# Mutating a nanobody against the molybdopterin synthase sulfur carrier subunit

The binder covers a surface of β-strands and adjoining loops, where exposed phenylalanines lie among polar and charged side chains. This surface belongs to the molybdopterin synthase sulfur carrier subunit from Alphaproteobacteria, and the binder is a nanobody. All structures and binding outcomes here are computed, and none has been checked by experiment.

Target sequence: MKIIYFSWVRERIGINHEIINLPKDINNIEKLLDFLSHKGSGYKDALSNKKVLKFSVNFEFVDITHKIKNDDEIAIFPPVTGG

Starting nanobody: QVQLVESGGGLVQAGGSLRLSCTASGRTFDNIIIAWFRQAPGKERDRVSAIFWDFDHSWYHDSVKGRFTISRDNAKNTVYLQMNSLKPEDTAVYYCAASAAGSESSSRYEKYWGQGTQVTVSS

Predicted complex (target, then binder):
Amino acid sequence: MKIIYFSWVRERIGINHEIINLPKDINNIEKLLDFLSHKGSGYKDALSNKKVLKFSVNFEFVDITHKIKNDDEIAIFPPVTGG
Amino acid sequence: QVQLVESGGGLVQAGGSLRLSCTASGRTFDNIIIAWFRQAPGKERDRVSAIFWDFDHSWYHDSVKGRFTISRDNAKNTVYLQMNSLKPEDTAVYYCAASAAGSESSSRYEKYWGQGTQVTVSS
Repeated sequence: MKIIYFSWVRERIGINHEIINLPKDINNIEKLLDFLSHKGSGYKDALSNKKVLKFSVNFEFVDITHKIKNDDEIAIFPPVTGG
Repeated sequence: QVQLVESGGGLVQAGGSLRLSCTASGRTFDNIIIAWFRQAPGKERDRVSAIFWDFDHSWYHDSVKGRFTISRDNAKNTVYLQMNSLKPEDTAVYYCAASAAGSESSSRYEKYWGQGTQVTVSS
């Protein structure tokens, strides 16, 4: 699985992307966020307020309950106000 | 609410090039993905390329990688598809689509389509 971080999510985590092997028990976005949050303080800082985050799976916007697979590309980013 | 207008389609010989433009107007959104789709006669509409409006991240279908380049000019509210080394199998109506997250954080997503522009590649 490839995970891409944008904006202040990227800055707090400290990397722009990573490749992981998705654990078998992690099958949706919410569980993925919980897993990533345990990787370090930057992850916990960026991912703890799940309600402000936006997600895409393979360039499609999804909600936090969306199911995921190990071959998916995930993007995690904050809302970007228009202008 | 959001209107998309495609341009730049036409007739071209195999090996040639075209640049499609997709100009957006209407209200702004918090998060937008712009994509190019194509539909050949008798086939389903397929995604060719996509780009985040606010991030330097793009995607290409394997059939167009290395030949097509998606780009954006935010000042002009425009997304481009540069199509090089065109093949007869690239013949289709090309559609610009915008996927936008609504104001709510829930599962609602709005998709807007342009009118389409014909691309015909002759051998």

Residues are numbered sequentially along each chain, without an antibody numbering scheme. At the start, the binder's CDR2 loop lies against the target's Phe6, Phe59 and Phe77, while CDR1 and CDR3 both reach Phe61. The binder's framework residue Arg47 hydrogen-bonds to the backbone of target Asn58 and Phe59. Each variant is made from the best design so far, called the current lead, and compared with it.

## Glu104Leu

The Glu104Leu mutant should bind the target about as well as the current lead, here the starting nanobody. In CDR3, Glu104 only grazes target Lys54. Leucine instead rests against target Pro79, but binder Phe52 loses its contact with target Phe6. The gain and loss may offset each other, and the mutation is not kept.

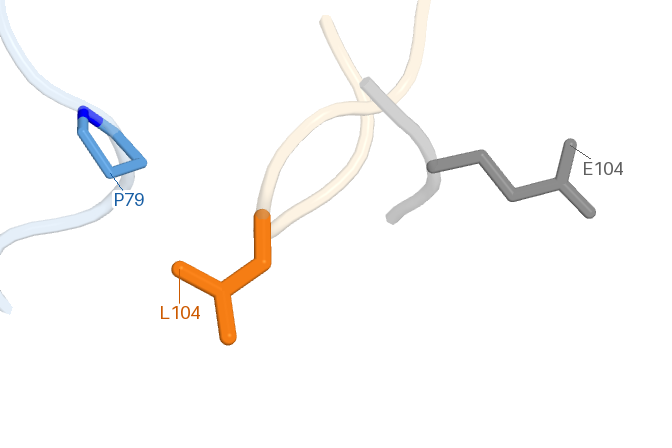
Glu104Leu beside target Pro79, with the old side chain in gray, the new one in orange and the target in blue. Only one of the repeated predictions is pictured each time, with dashes for its possible hydrogen bonds; the description keeps to bonds found in a majority of the models.

## Phe52Tyr

The predicted effect of Phe52Tyr on binding is an improvement. In CDR2, Phe52 sits among the target's Phe6, Phe59 and Phe77. Tyrosine keeps these neighbors, reaches Ala75 and forms a hydrogen bond with target Ser56. Nearby, binder Ala101 takes over from Asn31 against target Phe61. The likely lesson is that a hydroxyl suits an aromatic site when a polar partner lies within reach. This variant becomes the current lead.

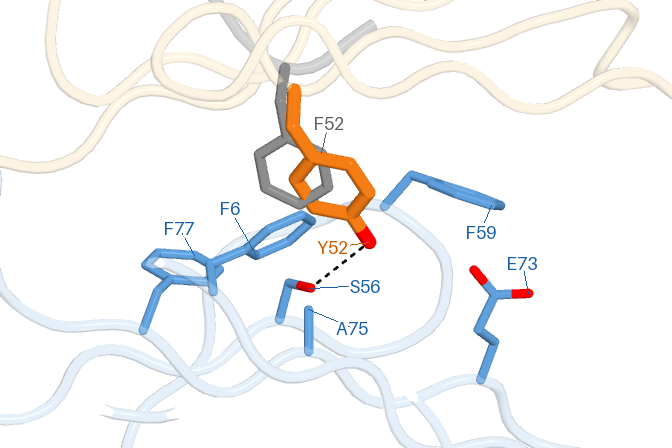
Phe52Tyr among target Phe6, Ser56, Phe59, Glu73, Ala75 and Phe77.

## Asp30Ser and Arg108Leu

With Asp30Ser and Arg108Leu, the binder is likely on par with the current lead. Asp30 in CDR1 brushes target Val80 and Gly82, whereas serine makes no lasting contact. In CDR3, leucine replaces an unengaged arginine and settles against target Val62 and Asp63. Binder Arg47 also comes to rest on target Glu60. The added packing brings no evident net benefit, and the pair is set aside.

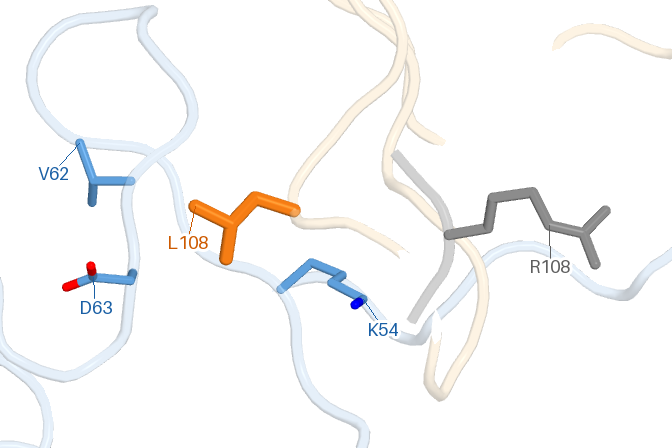
Arg108Leu near target Lys54, Val62 and Asp63.

## Asn31Ile

With Asn31Ile, the predicted affinity falls sharply. In the current lead, Asn31 of CDR1 lies against target Val80 and hydrogen-bonds to its backbone. Isoleucine has no amide for such a bond and makes no stable contact. Binder Asp30 and Ile32 move onto the target, but Tyr52 loses target Phe77 and Ala101 loses Phe61. The asparagine, which is retained, may help position the neighboring loops.

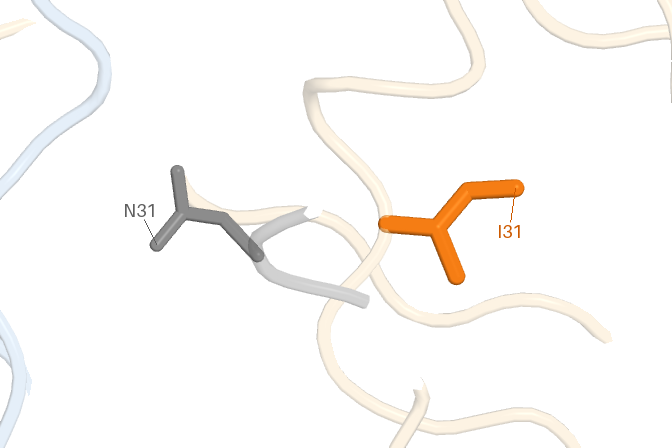
Asn31Ile, with no target residue near enough to draw.

## Ser99Lys

The Ser99Lys mutant should bind less tightly than the current lead. Ser99 in CDR3 touches target Glu60 and hydrogen-bonds to the backbone of Phe61. Lysine forms a salt bridge with Glu60 and lies against Phe61, but gives up the hydrogen bond. A flexible charge pair is apparently a poor exchange for a short link to the backbone, so serine stays.

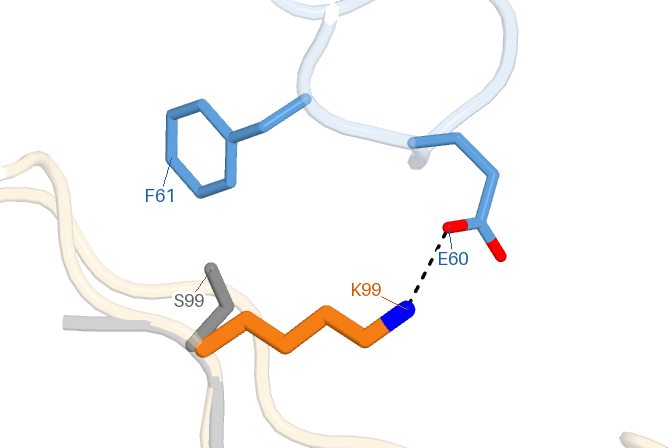
Ser99Lys beside target Glu60 and Phe61.

## Asp30Ser and Gly102Ser

The computed effect of Asp30Ser with Gly102Ser is a reduction in binding. Ser30, like the aspartate, only skims target Val80. In CDR3, Gly102 uses its backbone to hydrogen-bond with target Lys54, whereas Ser102 loses that bond and merely grazes Lys54 and Val80. Glycine may permit a loop shape that serine disfavors, although neither mutation is tested alone. Neither is kept.

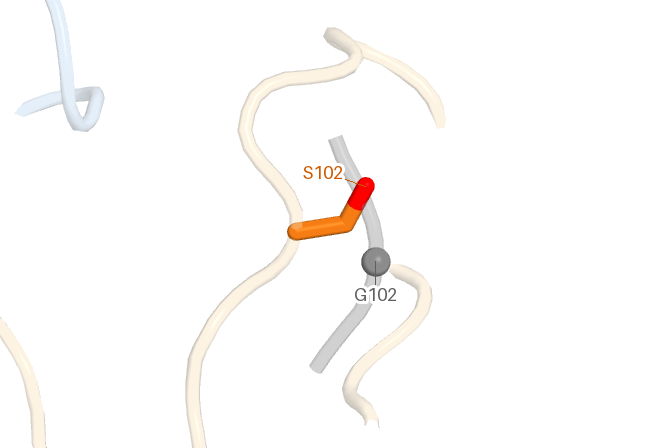
Gly102Ser, with no target residue in drawing range.

## Glu104Trp

Glu104Trp likely makes a poorer binder than the current lead. In this lead, Glu104 lies against target Val52 and Pro79, while tryptophan finds no steady contact. Since leucine was tolerated in the starting design, the difficulty is more plausibly the bulky, rigid ring than the loss of charge. Glutamate remains.

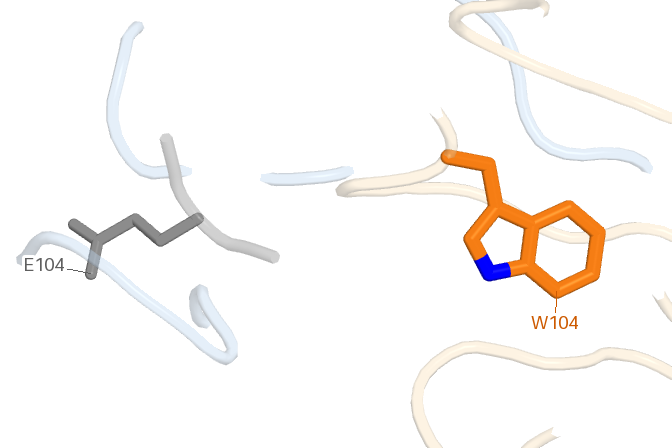
Glu104Trp, with no target residue close enough to show.

## Ser103Glu

With Ser103Glu, the modelled affinity drops steeply. Ser103 in CDR3 lies at the fringe of target Lys54, but glutamate forms no salt bridge with that lysine and no other lasting contact. The binder shifts on the target, and its Tyr109 loses target Phe61. The longer, charged side chain may disturb the placement of CDR3, and it is discarded.

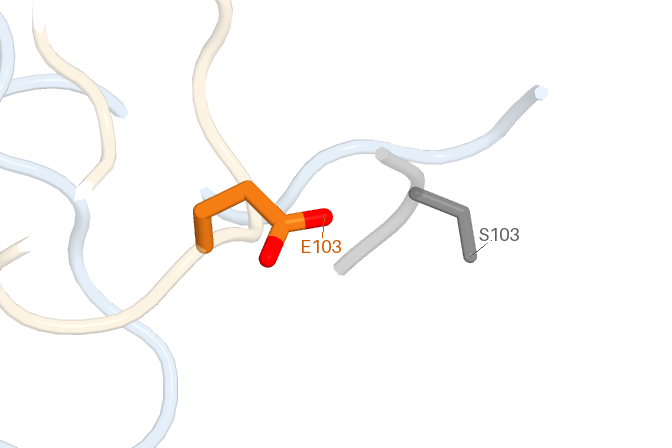
Ser103Glu, with no target residue near enough to appear.

## Tyr52Met

The Tyr52Met mutant should bind far less tightly than the current lead. Methionine reaches the same hydrophobic target residues, Phe6, Phe59, Ala75 and Phe77, but the hydrogen bond to Ser56 is gone. A flexible chain probably also fits the surrounding rings less well than a flat aromatic group. Sharing the same neighbors does not guarantee the same fit, and tyrosine stays.

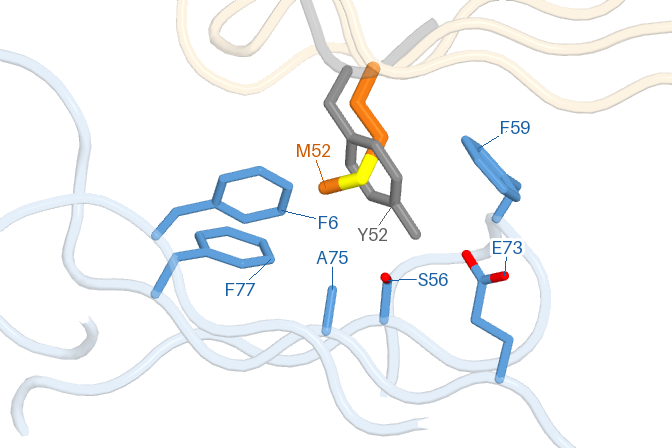
Tyr52Met among target Phe6, Ser56, Phe59, Glu73, Ala75 and Phe77.

## Tyr52Trp and Glu104Met

The expected effect of Tyr52Trp with Glu104Met is weaker binding. Tryptophan keeps target Phe6, Phe59 and Phe77 and adds Phe61, but loses Ala75 and the bond to Ser56. Met104 contacts target Val52 and Pro79 just as glutamate does, and binder Asp30 gains packing with target Val80. The lost contacts point toward position 52, though the two mutations cannot be separated here. The current lead is unchanged.

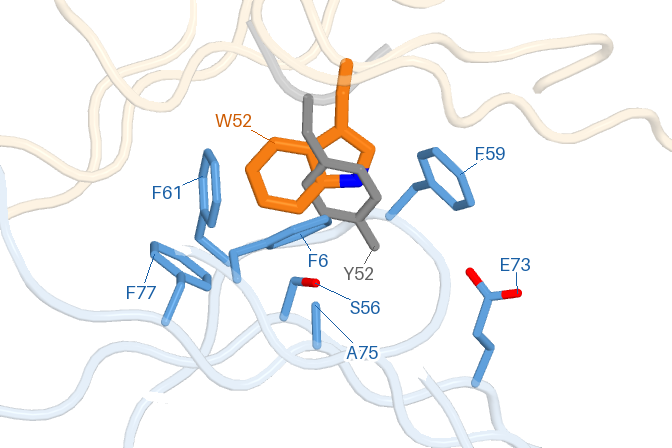
Tyr52Trp with target Phe6, Ser56, Phe59, Phe61, Ala75 and Phe77.

## Ile33Tyr

Ile33Tyr likely gives a much poorer binder than the current lead. Ile33 in CDR1 fits against target Phe59, Glu60 and Phe61. Tyrosine keeps both rings and hydrogen-bonds to the Phe59 backbone. Binder Asn31 also gains a bond to the backbone of target Pro78, and binder Asp54 a salt bridge with target Arg10. However, binder Tyr52 loses its bond to target Ser56, which suggests that the larger residue distorts the center of the interface. Isoleucine is retained.

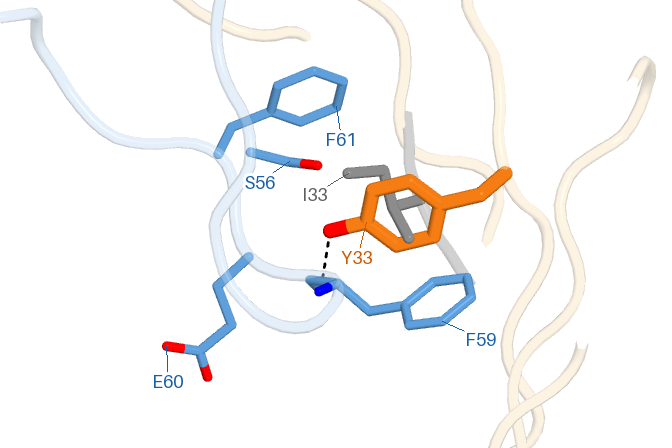
Ile33Tyr near target Ser56, Phe59, Glu60 and Phe61.

## Asn31Met

With Asn31Met, the predicted affinity falls a long way. Like isoleucine, methionine loses both the packing and the backbone hydrogen bond at target Val80. Binder Ile32 again moves onto target Phe61 and Phe77, Ala101 again leaves Phe61, and Tyr109 picks up target Lys54. Branched and unbranched hydrophobic residues fare similarly, implicating the missing polar amide. Asparagine stays.

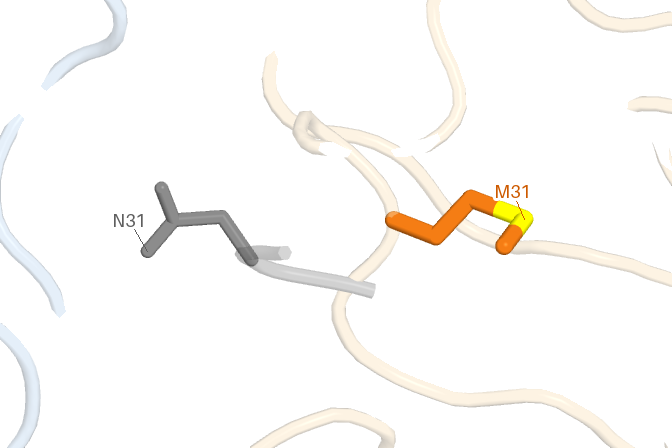
Asn31Met, with no target residue within drawing distance.

## Tyr52Arg and Asp54Glu

The Tyr52Arg, Asp54Glu double mutant should bind much more weakly than the current lead. Tyr52 occupies the aromatic site and Asp54, also in CDR2, rests on target Val80. The variant cannot be placed reliably on the target, so its contacts are unknown. Burying a charge among phenylalanines is a plausible cause, but Asp54Glu may contribute. Both mutations are dropped.

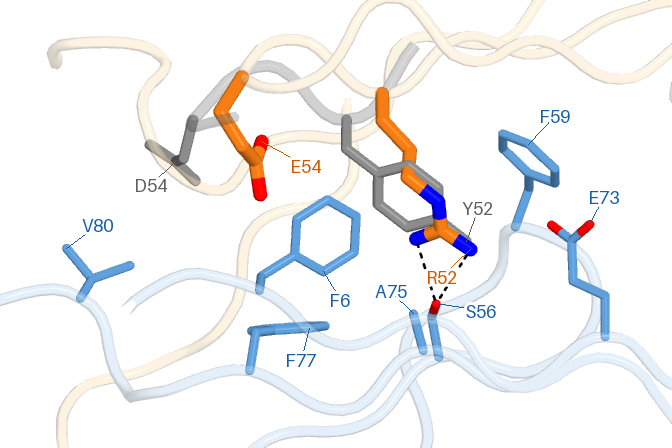
Tyr52Arg and Asp54Glu with target Phe6, Ser56, Phe59, Phe77 and Val80.

## Ala101Pro and Arg108Leu

The computed effect of Ala101Pro with Arg108Leu is stronger binding. Ala101 in CDR3 touches target Lys54 and Phe61. Proline keeps both and adds Phe77, and its ring may also stiffen the loop. As before, Leu108 gains target Val62 and Asp63, and binder Arg47 meets target Glu60. Arg108Leu gave no net benefit alongside Asp30Ser, which hints at a role for proline without isolating it. Both mutations pass into the current lead.

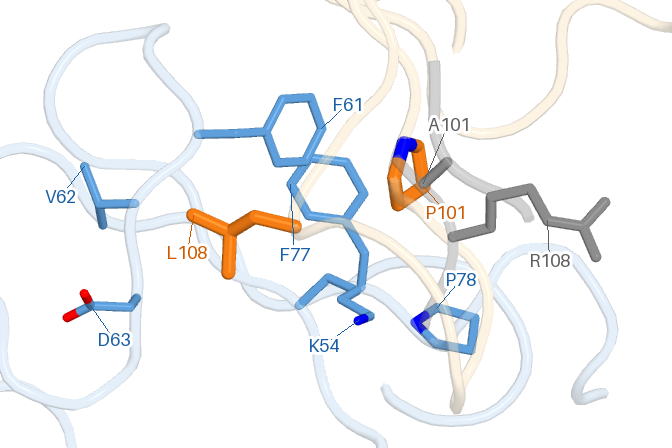
Ala101Pro and Arg108Leu near target Lys54, Phe61, Val62, Asp63, Phe77 and Pro78.

## Ile32Ala

Ile32Ala likely yields a better binder than the current lead. Neither side chain at this CDR1 position makes steady contact with the target, and binder Arg47 loses its packing against target Glu60. The contacts do not explain the gain, though a smaller residue might let CDR1 settle more easily. The mutation is carried forward.

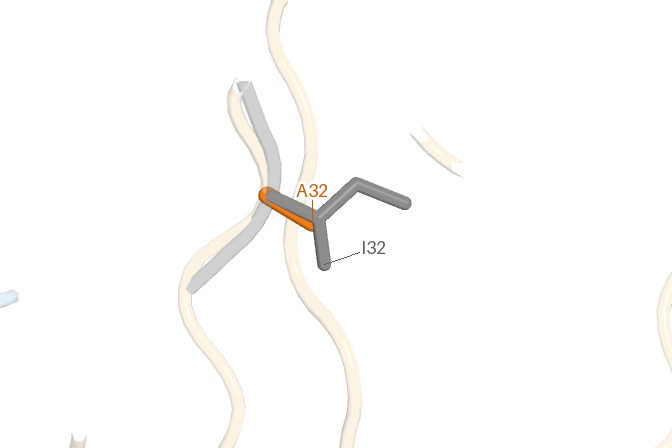
Ile32Ala, with no target residue close enough to be drawn.

## Phe55Gly

With Phe55Gly, the expected affinity falls. In the current lead, Phe55 of CDR2 covers target Ile4, Phe6, Asn16 and His17, whereas glycine only brushes Phe6. Binder His57 moves toward target Ile4 and His17, giving up Phe59 and its hydrogen bond to Glu73, and binder Asn31 loses its bond to target Ser7. The ring appears both to cover this patch and to keep its neighbors in place, so it is retained.

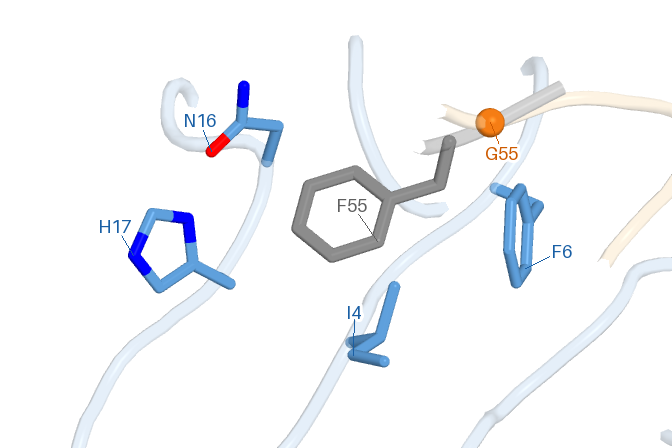
Phe55Gly beside target Ile4, Phe6, Asn16 and His17.

## The resulting design

The best design overall carries Ile32Ala, Phe52Tyr, Ala101Pro and Arg108Leu. It is predicted to bind far better than the starting nanobody, and its interface is modelled with confidence.

Final nanobody: QVQLVESGGGLVQAGGSLRLSCTASGRTFDNAIIAWFRQAPGKERDRVSAIYWDFDHSWYHDSVKGRFTISRDNAKNTVYLQMNSLKPEDTAVYYCAASAPGSESSSLYEKYWGQGTQVTVSS

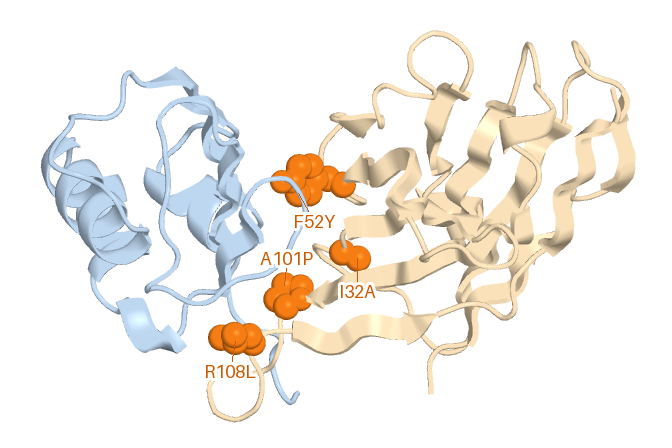
The final complex, with the target in pale blue, the binder in pale orange and the mutated side chains as orange spheres.

## What this target asks of a binder

The predictions favor close packing on the target's Phe6, Phe59, Phe61 and Phe77, supported by well-placed hydrogen bonds. At binder position 52 they prefer tyrosine, whose ring sits among the phenylalanines while it bonds to target Ser56. Position 55 benefits from a ring over target Ile4 and Phe6, and position 33 from a compact hydrophobic residue against Phe59 and Phe61. Proline at 101 with leucine at 108 is favored as a pair, as is alanine at the noncontacting position 32.

Small residues appear to suit the rest of CDR3's approach, with Ser99 beside target Phe61 and with Gly102 and Ser103 bonding through their backbones to target Val80 and Lys54, respectively. Position 31 favors polar asparagine, which bonds to target Ser7 in the final model. Binder Arg47 and His57 supply further hydrogen bonds, although neither is varied here.

The predictions argue against hydrophobic replacements at 31, large rings at 33 or 104, long charged side chains at 99 or 103, and mutations that sacrifice the bond between binder Tyr52 and target Ser56.